Let's begin with a tyrosine. It sits on a helix of our target, Thoeris protein ThsB TIR-like domain-containing protein from Actinomycetes, and like any tyrosine it has both a flat aromatic face and a polar hydroxyl.

Here is the target sequence, which may be one domain of the protein: MAKSVFYSFHYDRDVFRVQQVRNINVLEGQPLLKAQEWESVKEQGDDAIKEWIDKQMNYKEAVIVLVGKETAGRKWINYEINRAWDMGKPLLGIRIHGLADRTGETDPKGRNPFNPKCGIELFDPTVPGNSKATYNNIVKNLELWSRRGVTKR

And here is our starting design, an 88-residue minibinder: MELKNGMRFKLTYETKKGKKITDLILVEEQKNGSFLIQIQATKKKIYAFPIAKNYEEMKKKLKEMLEAEGFKNIKLEKLKKKEKVKLR

This is the structural model for those sequences.
Amino acid sequence: MAKSVFYSFHYDRDVFRVQQVRNINVLEGQPLLKAQEWESVKEQGDDAIKEWIDKQMNYKEAVIVLVGKETAGRKWINYEINRAWDMGKPLLGIRIHGLADRTGETDPKGRNPFNPKCGIELFDPTVPGNSKATYNNIVKNLELWSRRGVTKR
Amino acid sequence: MELKNGMRFKLTYETKKGKKITDLILVEEQKNGSFLIQIQATKKKIYAFPIAKNYEEMKKKLKEMLEAEGFKNIKLEKLKKKEKVKLR
Repeated sequence: MAKSVFYSFHYDRDVFRVQQVRNINVLEGQPLLKAQEWESVKEQGDDAIKEWIDKQMNYKEAVIVLVGKETAGRKWINYEINRAWDMGKPLLGIRIHGLADRTGETDPKGRNPFNPKCGIELFDPTVPGNSKATYNNIVKNLELWSRRGVTKR
Repeated sequence: MELKNGMRFKLTYETKKGKKITDLILVEEQKNGSFLIQIQATKKKIYAFPIAKNYEEMKKKLKEMLEAEGFKNIKLEKLKKKEKVKLR
């Protein structure tokens, strides 16, 4: 039975990169909302967004932040990180900027979204200029990294 | 259908605005019997490499990836040998 995880990510920038990770199928993530479904949740306001996040996160064994160019500092990424930490969920990050978007282009490295005092690991599979090698690094390591989450304590 | 090394497919789908897009799918069999599914957008750019164990899983993964971005009317058609497709 695959480990259940919550993936935290910047939908608009990174959903295609995130799908590459999810489709490795060594972990079971929360359902990925289609773009229209996500817009519907956002239209209901902040409380609806928090409720959806809490519901999806509640029974997951770990939280993985998939970190792209524009992930750090975003309101809902910060909420997810803080919520995971406060719930005592194992928390880790994996950089995904080295994966290609649908045009075949990669992104520059983004900032680290974690508080450095918390000791949360941020794994970097990136092979510069080589999205296939980047993907293969994720395939090789994803399950192992999922066991290295850090908890509040 | 049973996937085999070297098979090619035409993947067609539509944007929210109704624009039709075609990608080329290239199937590469792996040593362990699974398949690397190469998704080619232009002559020069292959942009994703999902792994699938069979044809049905390939279809499911391609559909899921495209639907997450709001694409619709997703079709996958096997190409004949030497059949060409027009890419963007």

Every structure and every effect I describe comes from comparing computed models, and nothing is measured. Each variant is made from the running best and judged against it.

We start with Phe49Glu, in the binder's fourth strand. Bearing this mutation, the binder is predicted to bind the target less strongly. Neither the starting design nor the variant can be placed reliably on the target, so no contacts explain the result. Trading an aromatic ring for a charged group may remove useful hydrophobic surface. The starting design remains the running best.

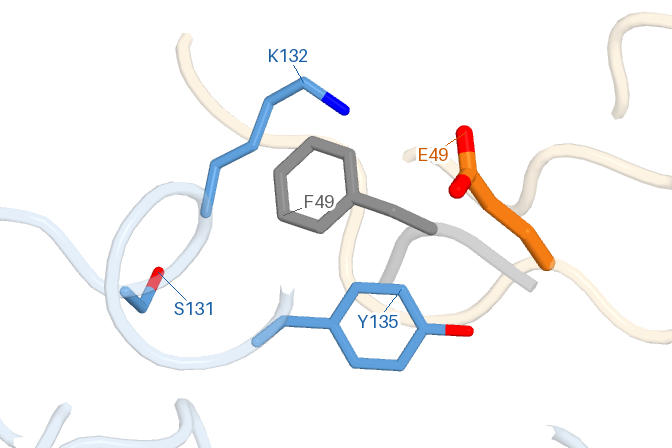
Phe49Glu is shown with the old side chain in gray, the new one in orange, and target residues Ser131, Lys132 and Tyr135 in blue. Here and below, any dashes link polar atoms that lie close in one sampled model; some don't hold up in repeat predictions, and the text doesn't count them.

Now take Ala68Leu, in the binder's first helix. Predicted binding after this mutation is improved. With alanine, the binder has no dependable placement. With leucine, we see the side chain resting against the target's Gln19, Leu32 and Lys34. Glutamine and lysine have polar tips but hydrocarbon stems, and together with Leu32 they plausibly form a greasy patch that alanine is too short to reach. We carry Leu68 forward.

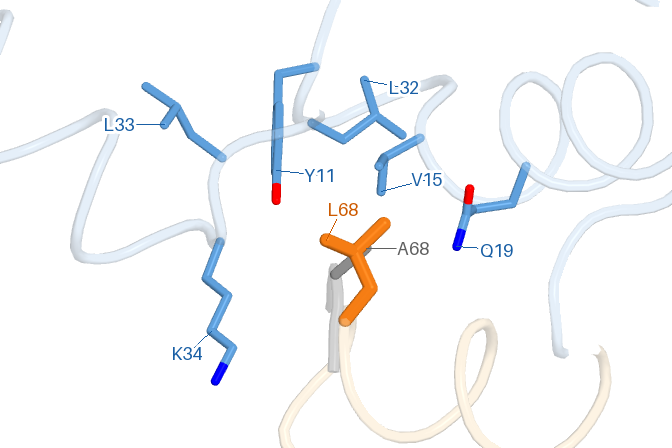
Ala68Leu is shown among target residues including Gln19, Leu32 and Lys34.

Ile46Asn, in a binder loop, is expected to raise affinity for the target greatly. Isoleucine only grazes the target's Ser131, whereas asparagine lies against it and hydrogen bonds to its backbone. A small amide probably suits this polar spot better than a branched hydrocarbon does.

The neighbors adjust as well. Binder Ala41 meets target Thr103, and binder Lys44 takes over from Lys45 in a salt bridge to target Glu105. Binder Tyr47 leaves the target's Phe16 and Arg102, and its backbone bonds to Ser131. The gain may therefore belong to the whole loop. Asn46 joins the running best.

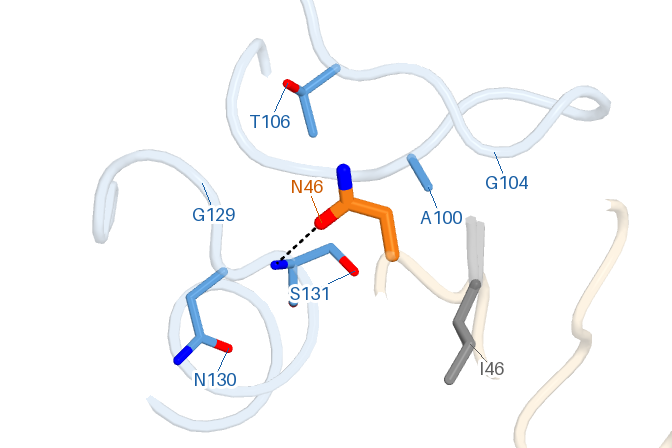
Ile46Asn is shown with the old binder laid onto the new pose, near target residues including Gly104, Gly129 and Ser131.

Bearing Ile51Leu, in the fourth strand, the binder is predicted to bind with about the same strength. Both isomers lean on the target's Val139 and Tyr135, the tyrosine we began with. The leucine variant adds a hydrogen bond from its backbone to Tyr135, with no evident benefit. Either side chain seems able to cover this hydrophobic surface, and the running best keeps isoleucine.

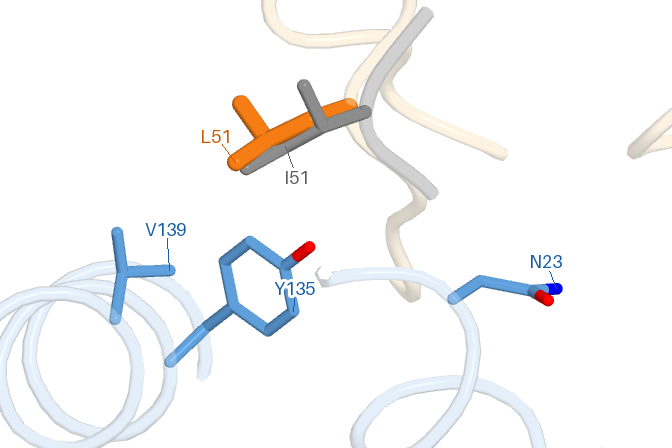
Ile51Leu is shown beside target residues Asn23, Tyr135 and Val139.

Modelled binding after Phe49Tyr is sharply reduced. In the running best, the binder's Phe49 lies against the target's Ser131, Lys132 and Tyr135, while its backbone hydrogen bonds to target Gln20. Tyrosine keeps that packing and adds a hydrogen bond to Ser131, but its backbone bond moves to Tyr135. Nearby, binder Asn46 loses its bond to Ser131, and binder Ala41 and Lys44 lose their partners, although Lys45 and Tyr47 find some. My inference is that making room for the hydroxyl disturbs that loop. We keep phenylalanine.

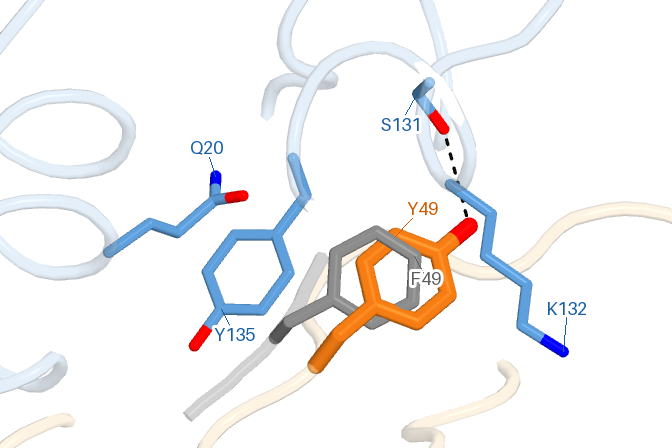
Phe49Tyr is shown with target residues Gln20, Ser131, Lys132 and Tyr135.

Phe49Leu, at the same binder position, is expected to lower affinity a great deal. Leucine still touches the target's Lys132 and Tyr135, and its backbone bonds to both Gln20 and Tyr135. But it no longer packs against target Ser131, and neither does binder Asn46. Being hydrophobic is apparently not enough here, and the site seems to need the reach and flat shape of the ring. Phe49 stays.

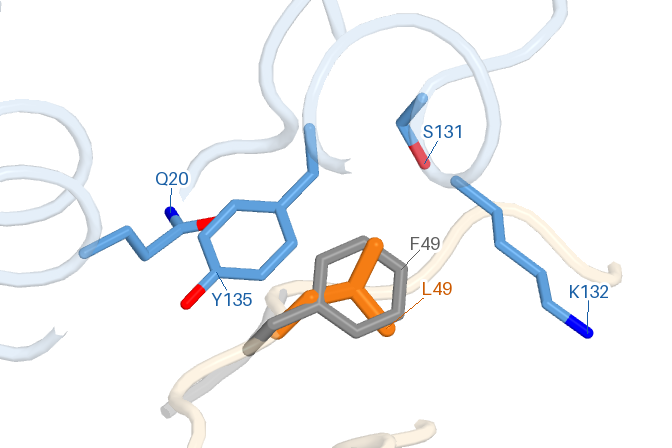
Phe49Leu is shown with target residues Gln20, Ser131, Lys132 and Tyr135.

The next variant combines Tyr13Glu, in the first strand, with Phe49Val and Ile51Asn. Bearing these, the binder is predicted to bind far less strongly. Glu13 forms a salt bridge with the target's Arg102, which tyrosine hardly reached. Val49, however, gives up the ring's packing and only brushes target Phe16 and Gln20. Asn51 hydrogen bonds to target Tyr135, where isoleucine covered both Tyr135 and Val139. Lost hydrophobic contact along the strand is a likely cause, though we cannot assign the drop to any one mutation. None is carried forward.

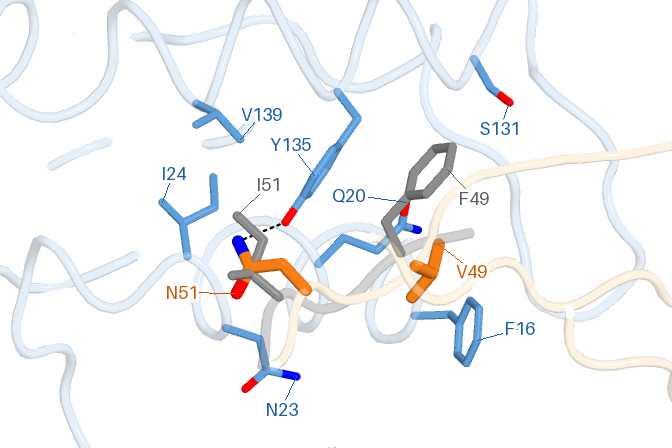
Phe49Val and Ile51Asn are shown with target residues including Phe16, Gln20, Tyr135 and Val139.

Computed binding after Phe71Gln, in a binder loop, is greatly reduced. Both side chains lie against the target's Arg102, so the partner alone doesn't explain it. An aromatic ring may give arginine's flat, charged end a better surface than an amide can. Elsewhere, binder Pro50 comes away from target Asn23, and the backbones of binder Met65 and Leu68 lose hydrogen bonds to target Gln19 and Ala35, which suggests a wider shift. We keep Phe71.

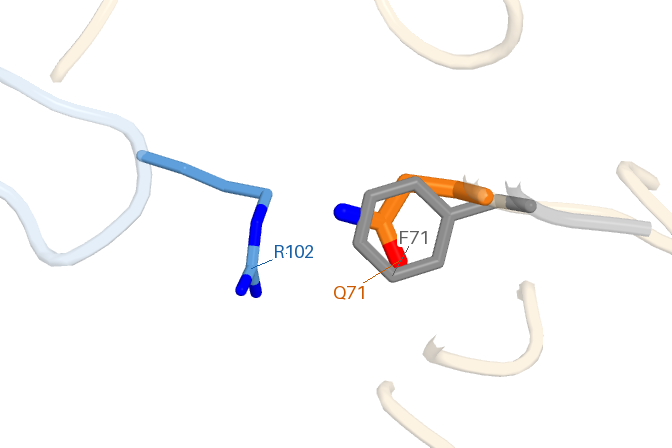
Phe71Gln is shown next to the target's Arg102.

Leu68Met, back in the binder's helix, is expected to lower affinity sharply. Methionine touches the same target residues, Gln19, Leu32 and Lys34, and keeps the bond between its backbone and that of target Ala35. The local contacts therefore don't account for the drop. Farther off, binder Ala41, Lys44 and Asn46 lose interactions with target Thr103, Glu105 and Ser131. Perhaps branched leucine seats the binder in a way that flexible methionine does not. Leu68 stays.

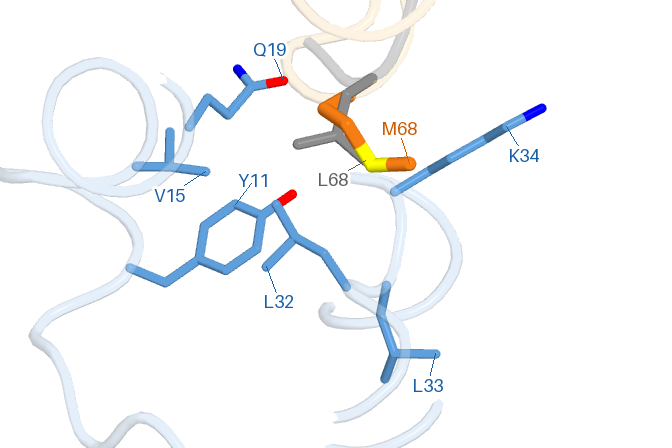
Leu68Met is shown among target residues including Gln19, Leu32 and Lys34.

Bearing the loop mutation Ala41Asn, the binder is predicted to bind much less strongly. Alanine simply rests on the target's Thr103, while asparagine hydrogen bonds to the backbone of both Arg102 and Thr103. Other contacts appear too, but binder Leu36 leaves target Tyr135, binder Lys44 loses its salt bridge, and binder Asn46 loses its bond to target Ser131. The larger side chain may gain its hydrogen bonds by displacing more valuable contacts. The running best keeps alanine.

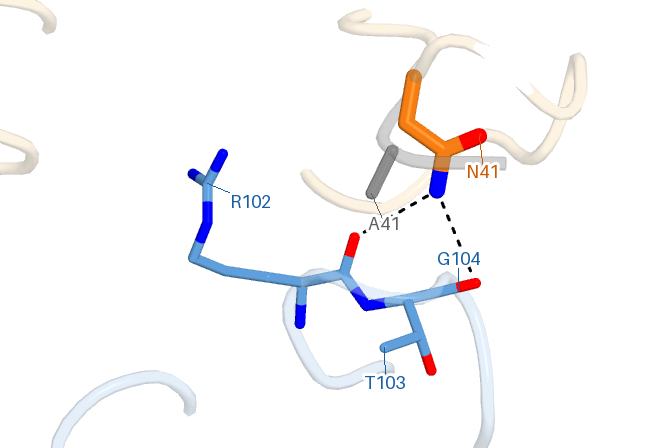
Ala41Asn is shown with target residues Arg102, Thr103 and Gly104.

Now consider Tyr47Leu, in the loop, together with Pro50Val and Ile51Leu, in the fourth strand. Predicted binding after these mutations is improved. Leu47 keeps the hydrogen bond from its backbone to the target's Ser131. Val50 only skims target Asn23 and Tyr135, where proline sat against Asn23. Leu51 still covers target Tyr135 and Val139 and adds its backbone bond to Tyr135. Meanwhile, binder Asn46 moves from Ser131 to the backbone of target Gly104.

Ile51Leu made little difference alone, so the gain probably involves the other mutations or the combination. Valine generally suits a strand better than proline, but no variant isolates that effect. All three enter the running best.

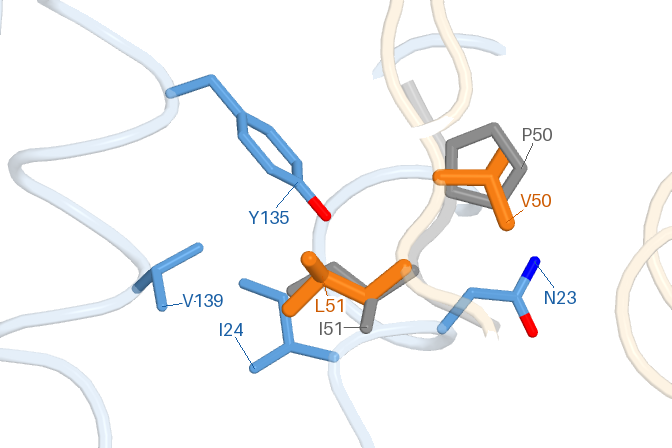
Ile51Leu and Pro50Val are shown with target residues Asn23, Ile24, Tyr135 and Val139.

Tyr13Asp and Phe49Asp, together with Glu57Leu in the binder's helix, are expected to lower affinity greatly. Beforehand, Tyr13 and Glu57 make only glancing contact with the target's Arg102 and Asn25, while Phe49 is settled against target Ser131, Lys132 and Tyr135. Afterward, the binder has no trustworthy placement at all. Replacing that ring with a charge is the natural suspect, given the other variants at position 49, but these mutations came together. We keep none.

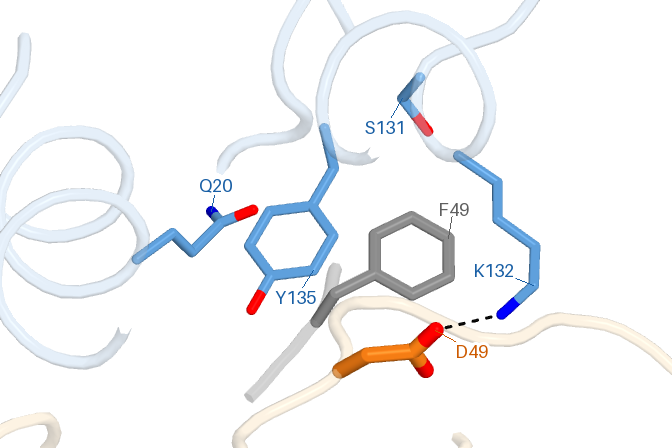
Phe49Asp is shown with target residues Gln20, Ser131, Lys132 and Tyr135.

Bearing Glu28Gln, in the second strand, the binder is predicted to bind with essentially unchanged strength. A salt bridge to the target's Lys132 becomes a hydrogen bond, so a neutral polar partner may be sufficient there. Contacts also reshuffle around target Arg102, which gains binder Tyr13, loses its salt bridge with binder Glu69, and has the like charge of binder Arg88 close by. These changes may offset one another. Glu28 stays.

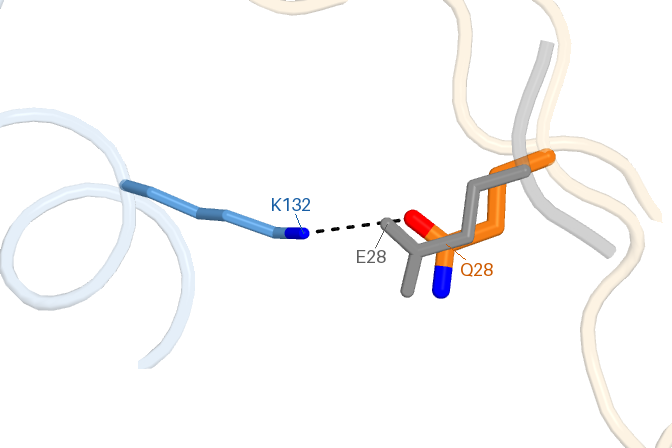
Glu28Gln is shown beside the target's Lys132.

Modelled binding after Glu67Tyr, in the binder's helix, is about the same. Old and new side chains alike scarcely reach the target's Lys34, which probably explains why such a big chemical change matters so little. Over in the loop, binder Lys45 picks up target Gly104 and Glu105 as binder Asn46 lets go of Gly104. The running best keeps Glu67.

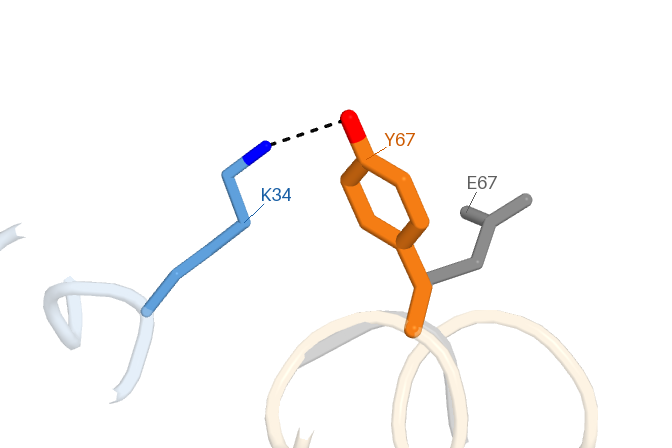
Glu67Tyr is shown beside the target's Lys34.

Ala41Asp, Leu47Phe and Leu51Lys, made together in the binder, are expected to lower affinity. Asp41 touches the target's Arg102 as well as Thr103. Phe47 keeps the backbone bond to target Ser131, and Lys51 keeps leucine's contacts with target Tyr135 and Val139. Binder Asn46 returns from Gly104 to Ser131, and binder Arg88 loses its bond to the Arg102 backbone. A charge on a hydrophobic patch could be costly, as could extra bulk at position 41, but the contacts don't settle it. None is carried forward.

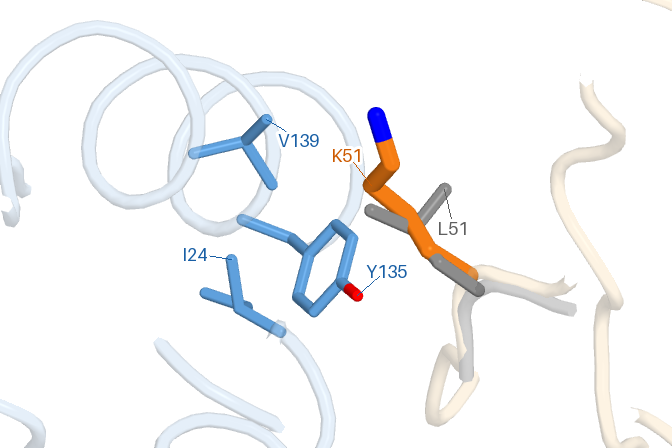
Leu51Lys is shown with target residues Ile24, Tyr135 and Val139.

So the overall best design carries Ile46Asn, Tyr47Leu, Pro50Val, Ile51Leu and Ala68Leu. It is predicted to bind far better than the start, and its interface is modelled with confidence.

Here is its sequence: MELKNGMRFKLTYETKKGKKITDLILVEEQKNGSFLIQIQATKKKNLAFVLAKNYEEMKKKLKEMLELEGFKNIKLEKLKKKEKVKLR

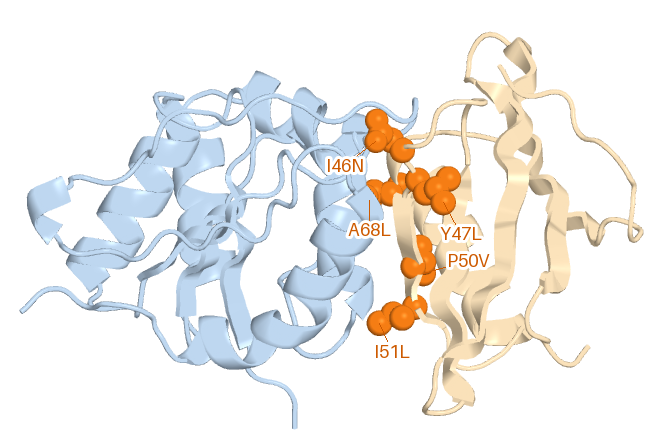
The whole final complex is shown with the target in pale blue, the binder in pale orange, and the side chains that differ from the start as orange spheres.

What, then, does this target want from a binder? The predictions favor a hydrophobic strand against the target helix that carries Tyr135, with phenylalanine at binder position 49 and leucine or isoleucine at 51. They favor leucine at binder position 68 against target Gln19, Leu32 and Lys34, and phenylalanine at 71 against target Arg102. In the binder's loop, they favor a small alanine at 41 and an asparagine at 46 that can bond to the target's backbone. Binder Leu47 and Val50 are supported only as part of a combination, while positions 28 and 67 tolerate the mutations tried.

The predictions argue against shrinking, charging or adding a hydroxyl to the binder's Phe49, and against methionine at 68, glutamine at 71 and asparagine at 41. Less certainly, they disfavor polar or charged side chains at 51. And they caution against adding a hydrogen bond at the expense of the packing around it.